Side-chain replacements in a nanobody designed against a Salmonella CaiF/GrlA family regulator

The target is a CaiF/GrlA family transcriptional regulator from Salmonella enterica, with the sequence: MDTSFRRRQPGAHVVPDILQEAPYRNLPLHMLVAWWVYRQTSPVSVREVSEAFHISARRAGDLLLYLMNSVSHVQCTRVWQAIPGGGRRRVWTVLR

The starting binder is a nanobody (VHH), numbered sequentially along its chain: QVQLQESGGGLVQPGGSLRLSCAASGRTFFTDAEGWFRQAPGKGREFVASIISFLGITDYTDSVKGRFTISRDNAKNTMYLQMNNLKPEDTATYYCARRNDGRGLSSTQEGAHWGQGTQVTVSS

This is the structural model for those sequences.
Amino acid sequence: MDTSFRRRQPGAHVVPDILQEAPYRNLPLHMLVAWWVYRQTSPVSVREVSEAFHISARRAGDLLLYLMNSVSHVQCTRVWQAIPGGGRRRVWTVLR
Amino acid sequence: QVQLQESGGGLVQPGGSLRLSCAASGRTFFTDAEGWFRQAPGKGREFVASIISFLGITDYTDSVKGRFTISRDNAKNTMYLQMNNLKPEDTATYYCARRNDGRGLSSTQEGAHWGQGTQVTVSS
């Protein structure tokens, strides 16, 4: 039995502290990501989701795309954010 | 803007059952809290039950625990209140409510959207 916060293989993850309360604890990963992004004060990158949940960048990106494209009760969007020094990066927000 | 429409009220004898429905126009989001309040004549509106739609978290006022069950059908965008073992003191106009800012309904009525109400009368 896995005694860490990792609950599944493959695709183990960590649940960020702000979601370790009882109502969130048993949600599927994509809904944990939705709630986490919703509660952030600014849009987040794929890397920030990856780091928060201890999952690969590919998996984090797939989850965000799934929320945006396929989960009708989540309003998830992506936008470009300018980077100091030029260029831009893709960031994501959950409006509701 | 969401619009809410209650149905299912009526006259019932003590010990009877009714099922209230609240149909919502527009999308329901995972952050929405939904619930029921009731108002007896000459009294203020009181909290009955709430659900946070996608967390599966419910709350009930003490006088209805064990008798009332709140639930939701996501495909129909409709919330229900199953009322069993009805008592004369349950007589009231029942209002459905929704709050879409991630806060629950059991602690506050501010920012809630309301339906028009449906009458429940429990009498011999």
């Amino acid at each position: 039995m896995d005694t860490s916060f990792r609950r599944r293989q493959p695709g183990a993850h960590v649940v960020p502290d702000i979601l370790q309360e009882a109502p969130y604890r048993n949600l599927p990963l994509h809904m944990l990501v939705a709630w986490w992004v919703y509660r952030q004060t600014s849009p987040v990158s794929v890397r920030e989701v990856s780091e928060a949940f201890h999952i690969s960048a590919r998996r984090a990106g797939d989850l965000l795309l799934y929320l945006m494209n396929s989960v009708s009760h989540v309003q998830c969007t992506r936008v470009w954010q300018a980077i100091p020094g030029g260029g831009r990066r893709r960031v994501w927000t959950v409006l509701r | 803007q969401v619009q809410l429409q209650e149905s299912g009220g009526g006259l019932v004898q003590p010990g009877g059952s009714l099922r209230l429905s609240c149909a919502a126009s527009g999308r329901t989001f995972f952050t929405d809290a939904e619930g029921w309040f009731r108002q007896a004549p000459g009294k203020g509106r009181e909290f009955v039950a709430s659900i946070i739609s996608f967390l599966g978290i419910t709350d009930y006022t003490d006088s209805v625990k064990g008798r009332f069950t709140i639930s939701r059908d996501n495909a129909k965008n409709t919330m229900y209140l199953q009322m069993n073992n009805l008592k004369p003191e349950d007589t009231a106009t029942y209002y459905c409510a929704r709050r879409n800012d991630g806060r629950g309904l059991s602690s506050t009525q501010e920012g809630a959207h309301w339906g028009q109400g449906t009458q429940v009368t429990v009498s011999s």

All structures and binding effects described here are computed, and confirming them would take experiments.

The first variant combines two binder replacements, Phe30 to Leu in CDR1 and Leu55 to Gly in CDR2. Phe30 lies against target Met31, Ala34, Trp35, Tyr38, His73, Val74, Val94 and Arg96, and forms a backbone-to-backbone hydrogen bond with His73. Leu55 touches target Pro23, Tyr24, Leu27 and Trp35. Introduced together, the replacements give a predicted affinity that is severely compromised. No reliable binding position emerges. Both remove nonpolar bulk, and their effects cannot be separated here. The starting design remains the parent sequence.

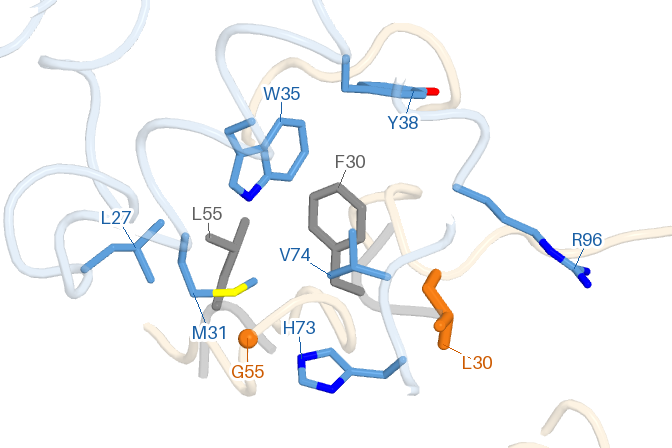
Phe30 to Leu and Leu55 to Gly near target Leu27, Trp35 and His73, with old side chains gray, new ones orange and target residues blue. In every panel, a dashed line is a polar contact in that particular model; the text counts only contacts that most of the models share.

The next variant pairs Phe54 to Leu in CDR2 with Gly102 to Arg in CDR3. Phe54 rests on target His73, while Gly102 only grazes target Tyr38. In this variant, the modelled bond with the target is far weaker than in the parent sequence. Its placement is uncertain, and either the missing ring or the added charged side chain could be responsible.

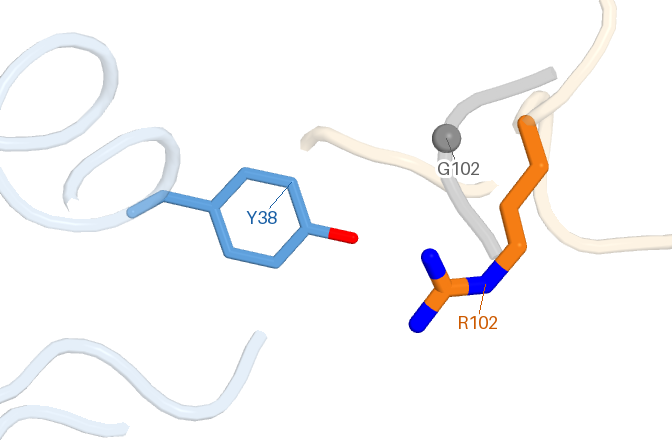
Gly102 to Arg beside target Tyr38, with the variant overlaid on the parent's pose.

Binder Phe29, in CDR1, contacts Gln75 and Arg96 on the target's strands. If Phe29 to Leu is engineered into the binder, the target is expected to find it a much looser partner. The complex cannot be modelled with confidence. Leucine is also hydrophobic, so the size or flat face of the ring probably matters.

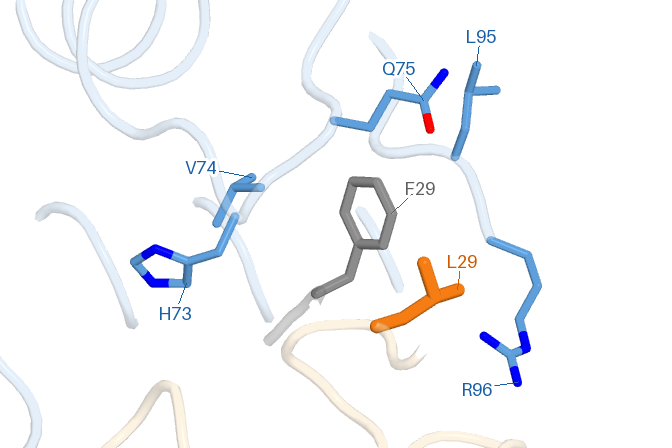
Phe29 to Leu near target His73, Gln75 and Arg96.

Leu55 to Tyr changes the CDR2 side chain that meets target Pro23, Tyr24, Leu27 and Trp35. This variant is predicted to lose much of its affinity. It has no dependable docking position, possibly because a larger, rigid ring crowds this part of the interface.

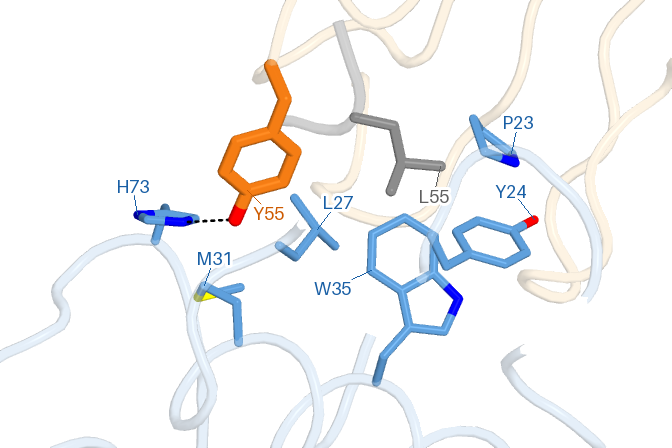
Leu55 to Tyr among target Pro23, Tyr24, Leu27 and Trp35.

Phe54 to Leu is next made alone, removing the binder ring that rests on target His73. It renders the binder far less potent at binding in the prediction. Leu54 only brushes His73, and the binder shifts. Its Ile52 reaches target Pro23, but Phe30 loses target Tyr38 and Leu55 loses target Tyr24. The ring may help hold both loops in position, and its removal could account for the earlier result with Arg102.

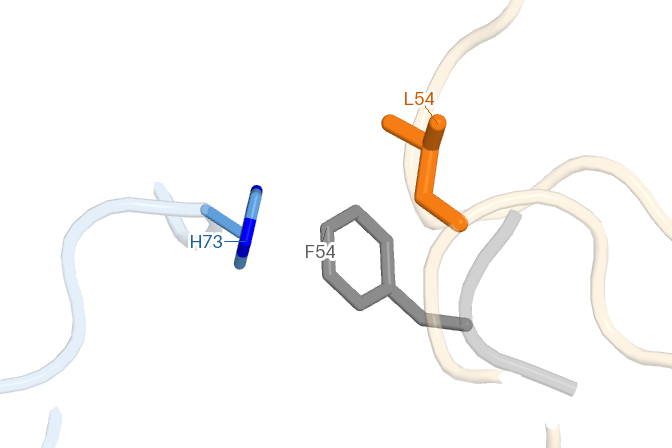
Phe54 to Leu beside target His73.

Phe30 to Lys puts a flexible, charged chain in place of the binder ring that lies between target Trp35, Val74 and their neighbors. Introduced into the binder, it gives a computed affinity that is compromised. The nanobody docks differently, with Lys30 touching target Tyr38 and hydrogen bonding to the backbones of target Tyr38 and Val94. These bonds apparently do not make up for the broad contact of the ring.

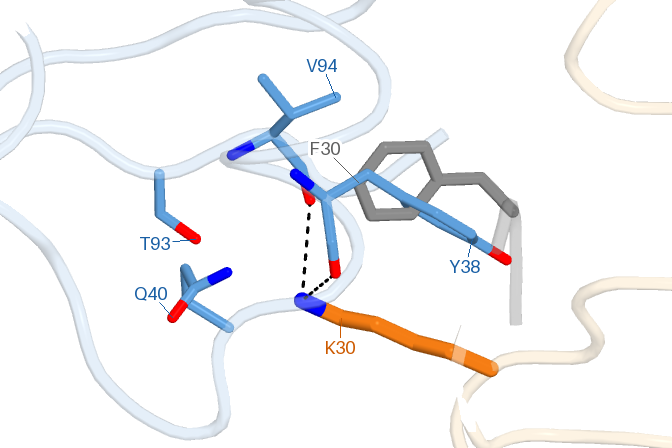
Phe30 to Lys near target Tyr38 and Val94, with the old binder overlaid on the new pose.

Leu55 to Gly is now combined with Glu110 to Gly in CDR3. Leu55 covers target Pro23, Tyr24, Leu27 and Trp35, whereas Glu110 has no lasting contact with the target. In this variant, the predicted bond is stronger than in the parent sequence. Neither glycine holds a steady contact, but binder Ile52 and Ser53 now lie against target Trp35, and Ser53 hydrogen bonds to it. Removing the leucine may let CDR2 settle closer to Trp35, although the gain cannot be assigned to either replacement alone. Both are carried forward in the new parent sequence.

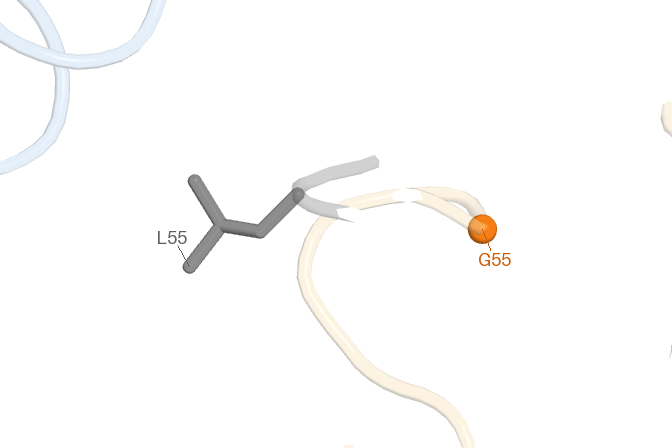
Leu55 to Gly, with the old binder overlaid on the new pose and no target residue close enough to be drawn.

Gly102 to Phe adds a ring at a CDR3 position that lightly touches target Trp35 and Tyr38. If it is engineered into the binder, the target is expected to find it a looser partner. Phe102 does contact Trp35, but the hydrogen bond from the backbone of binder Asp101 to target Tyr38 disappears. Glycine may allow a close approach or a loop shape that a bulky residue prevents.

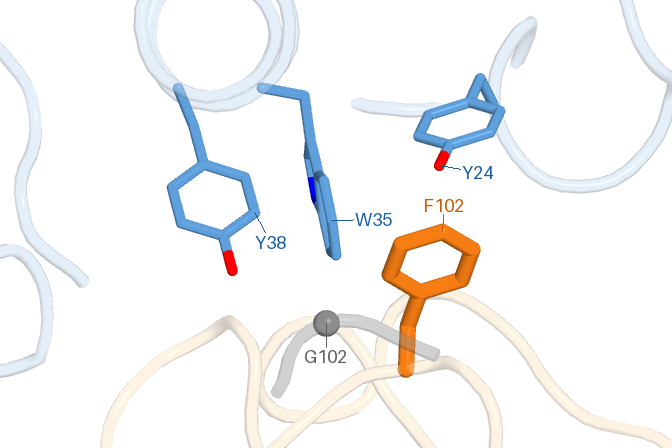
Gly102 to Phe near target Tyr24, Trp35 and Tyr38.

The following variant joins Ser53 to Glu with Gly110 to Glu, which restores the original CDR3 residue. Binder Ser53 touches and hydrogen bonds to target Trp35, while Gly110 makes no persistent contact. The variant is predicted to lose affinity sharply, and its position on the target is unresolved. A charge may be poorly tolerated beside Trp35, but the reversal at position 110 could also contribute.

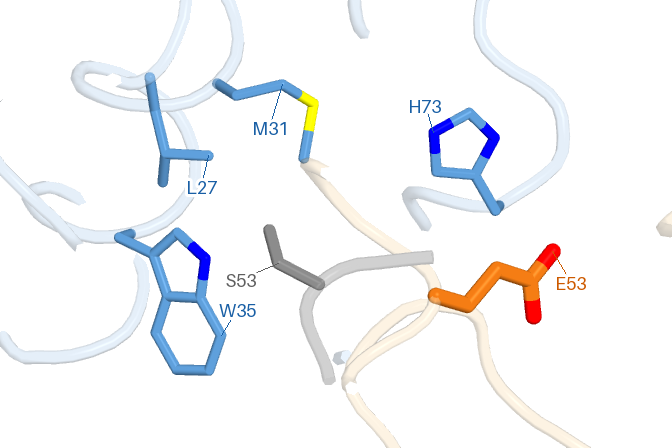
Ser53 to Glu near target Leu27, Met31 and Trp35, with the variant overlaid on the parent's pose.

Phe30 to Glu places an acid at the binder position enclosed by target Met31, Ala34, Trp35, Val74 and Val94, among others. It renders the binder far less potent in the model, and no credible complex is obtained. Although target Arg96 is nearby, burying a carboxylate in this largely nonpolar site is probably costly.

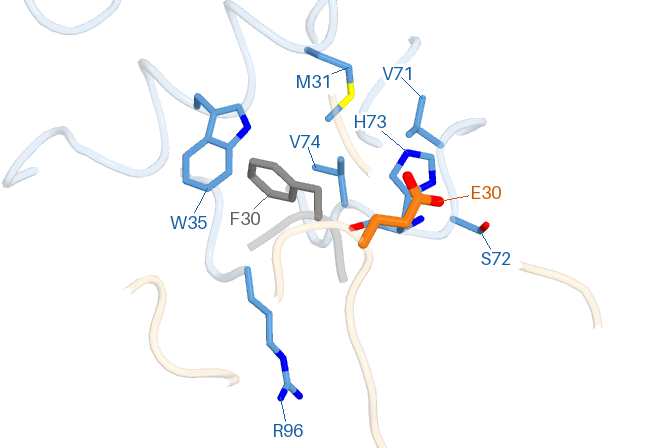
Phe30 to Glu near target Met31, Trp35, Val74 and Arg96, with the variant overlaid on the parent's pose.

In the present parent sequence, Phe29 contacts target His73, Gln75 and Arg96. Introduced into the binder, Phe29 to His gives a predicted affinity that is greatly reduced. The nanobody shifts, and His29 touches target Tyr38 and Arg96 while hydrogen bonding to Arg96 and the backbone of target Leu95. The backbones of binder Gly102 and Gly104 gain bonds to target Tyr24. However, binder Arg27 loses its bond to the target Ser72 backbone, and Phe30 loses both its Tyr38 contact and its backbone bond with His73. The smaller, polar ring seems to trade the original seating of CDR1 for less useful interactions.

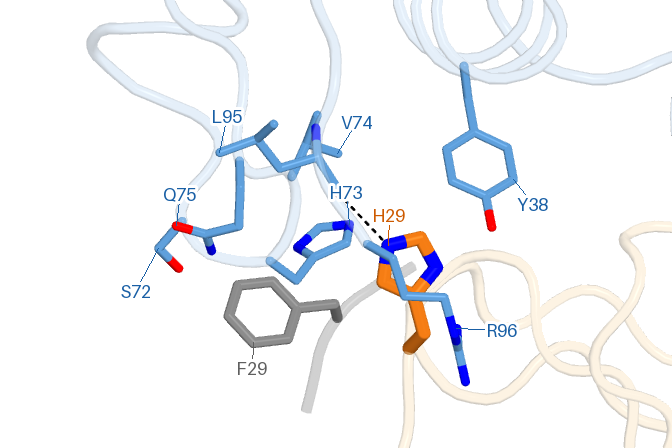
Phe29 to His near target Tyr38, Leu95 and Arg96.

Phe29 to Asn is next paired with Ile52 to Leu. Binder Phe29 meets target His73, Gln75 and Arg96, and Ile52 rests against target Trp35. In this variant, the computed bond is much weaker than in the parent sequence, with no trustworthy binding geometry. The earlier results at position 29 make the lost ring a plausible cause, leaving the effect of Leu52 unknown.

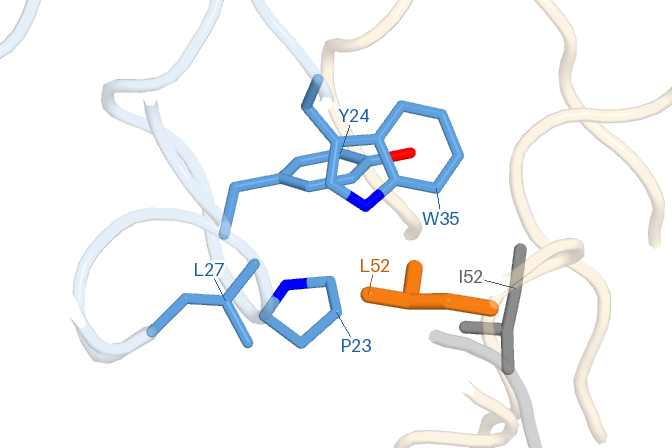
Ile52 to Leu near target Pro23, Tyr24, Leu27 and Trp35.

Phe29 to Glu, at the same site beside target Arg96, is combined with Ile57 to Val, which shortens a CDR2 side chain touching target Pro23, Tyr24 and Leu27. With both engineered into the binder, the target is expected to find it a far looser partner. The docking is uncertain, so there is no evidence of a salt bridge to Arg96. Loss of the ring may again suffice, though the shorter valine could add to it.

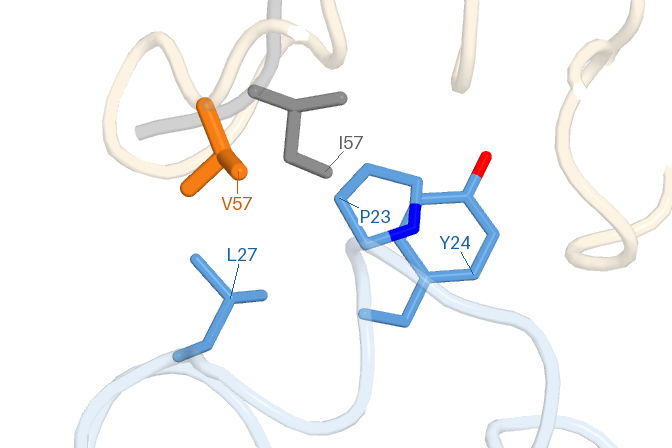
Ile57 to Val beside target Pro23, Tyr24 and Leu27.

Another variant carries Phe30 to Asn and Ser53 to Tyr. Binder Phe30 spans the site from target Met31 and Trp35 to Val74 and Val94, and Ser53 hydrogen bonds to Trp35. The variant is predicted to suffer a large loss of affinity and finds no well-defined position. Asparagine would probably leave the nonpolar site underfilled and tyrosine might crowd Trp35, but neither is isolated here.

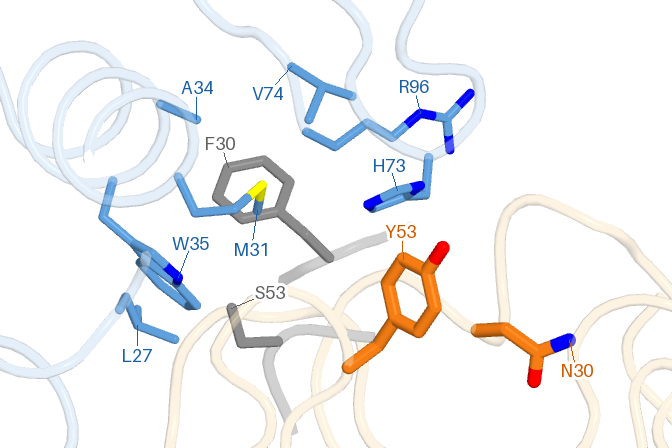
Phe30 to Asn and Ser53 to Tyr near target Met31, Trp35 and His73, with the variant overlaid on the parent's pose.

Ser53 to Asn changes only the CDR2 residue that touches and hydrogen bonds to target Trp35. It renders the binder more potent in the prediction. Asn53 keeps a hydrogen bond to Trp35 and now lies against target Leu27. The slightly longer, uncharged amide appears to reach additional surface while preserving the polar interaction. This variant becomes the parent sequence.

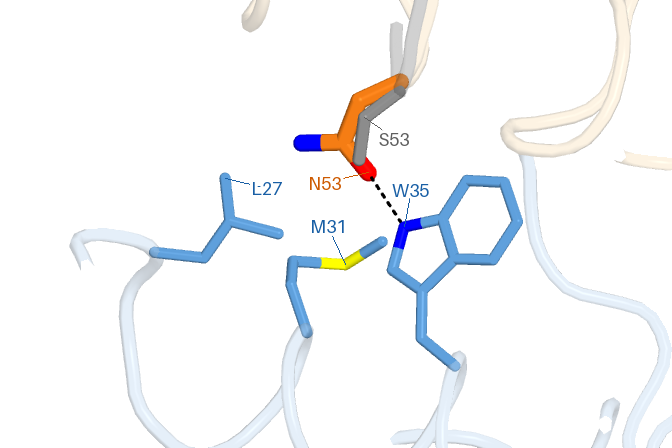
Ser53 to Asn near target Leu27, Met31 and Trp35.

Phe30 to Leu is now made alone, at the binder position that still contacts target Trp35, Tyr38, Val74 and the surrounding residues. Introduced into this parent sequence, it gives a modelled affinity that is severely compromised, and the complex is not reliably defined. Hydrophobicity alone seems insufficient to fill the site. This replacement may therefore explain the first variant's result, since Gly55 is accommodated when paired with Gly110.

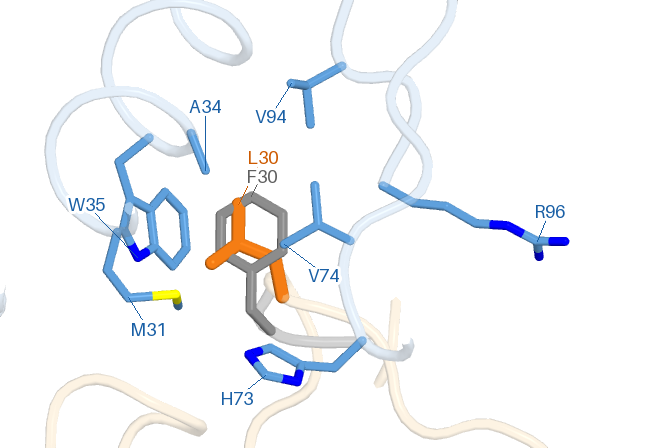
Phe30 to Leu among target Met31, Ala34, Trp35, Val74 and Val94.

Two CDR1 replacements, Arg27 to Gln and Phe29 to Lys, are made together. Arg27 hydrogen bonds to the backbone of target Ser72, and Phe29 now contacts target His73 and Arg96. In this variant, the predicted bond is far weaker than in the parent sequence, and no convincing arrangement is found. Lysine lacks the ring and might repel Arg96, while the separate cost of Gln27 is unknown.

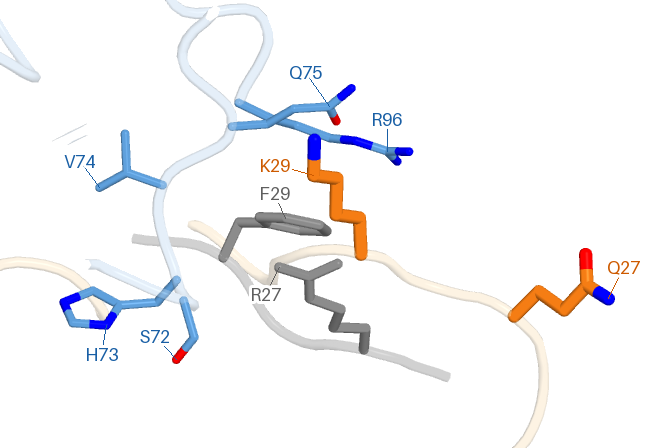
Phe29 to Lys and Arg27 to Gln near target Ser72, His73 and Arg96, with the variant overlaid on the parent's pose.

Thr28 to Leu in CDR1 is paired with Phe54 to Glu in CDR2. Thr28 skims target His73, and Phe54 rests against it. If both are engineered into the binder, the target is expected to find it a much looser partner. Leu28 remains peripheral, while Glu54 touches target Met31 and His73 and hydrogen bonds to the latter. Binder Asn53, however, loses target Leu27 and Trp35, and the Asp101 backbone loses its bond to target Tyr38. As with Leu54, removing the ring may unsettle neighboring contacts, although a contribution from Leu28 is not excluded.

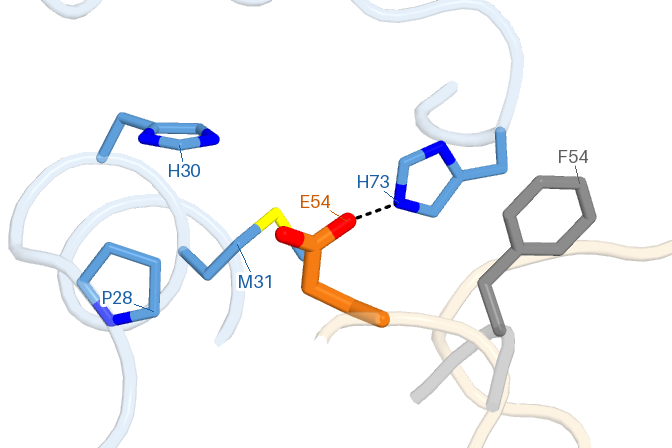
Phe54 to Glu near target Met31 and His73.

The best design overall carries Ser53 to Asn, Leu55 to Gly and Glu110 to Gly. It is predicted to bind far better than the starting design, and its interface is modelled with confidence.

Its sequence is: QVQLQESGGGLVQPGGSLRLSCAASGRTFFTDAEGWFRQAPGKGREFVASIINFGGITDYTDSVKGRFTISRDNAKNTMYLQMNNLKPEDTATYYCARRNDGRGLSSTQGGAHWGQGTQVTVSS

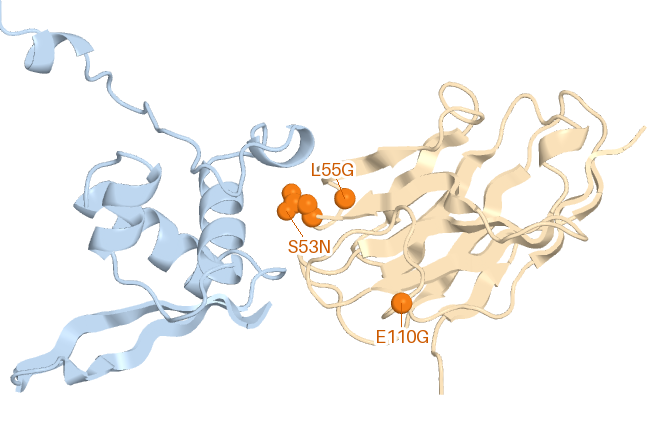
The final complex, with the target pale blue, the binder pale orange and the side chains that differ from the start shown as orange spheres.

Against this target, the predictions favor phenylalanine at binder positions 29, 30 and 54. Phe30 fills the largely nonpolar site around target Met31, Ala34, Trp35, Val74 and Val94, Phe29 meets target His73 and Arg96, and Phe54 also rests on His73. Around target Trp35 and Leu27, they favor a compact, uncharged hydrogen-bonding residue at binder position 53, with asparagine ahead of serine. Glycines at 55 and 110 are favored as a pair. The best model also retains nonpolar contacts from Ile52 to target Trp35 and from Ile57 to target Pro23, Tyr24 and Leu27, Thr31 against target Trp35, Tyr38 and Arg96, and hydrogen bonds from Arg27 to the target Ser72 backbone and from the Asp101 backbone to target Tyr38, though none of these binder residues is replaced alone. The predictions argue against exchanging the phenylalanines for aliphatic, polar or charged residues, against adding bulk at 55 or 102, and against new contacts that come at the expense of established ones.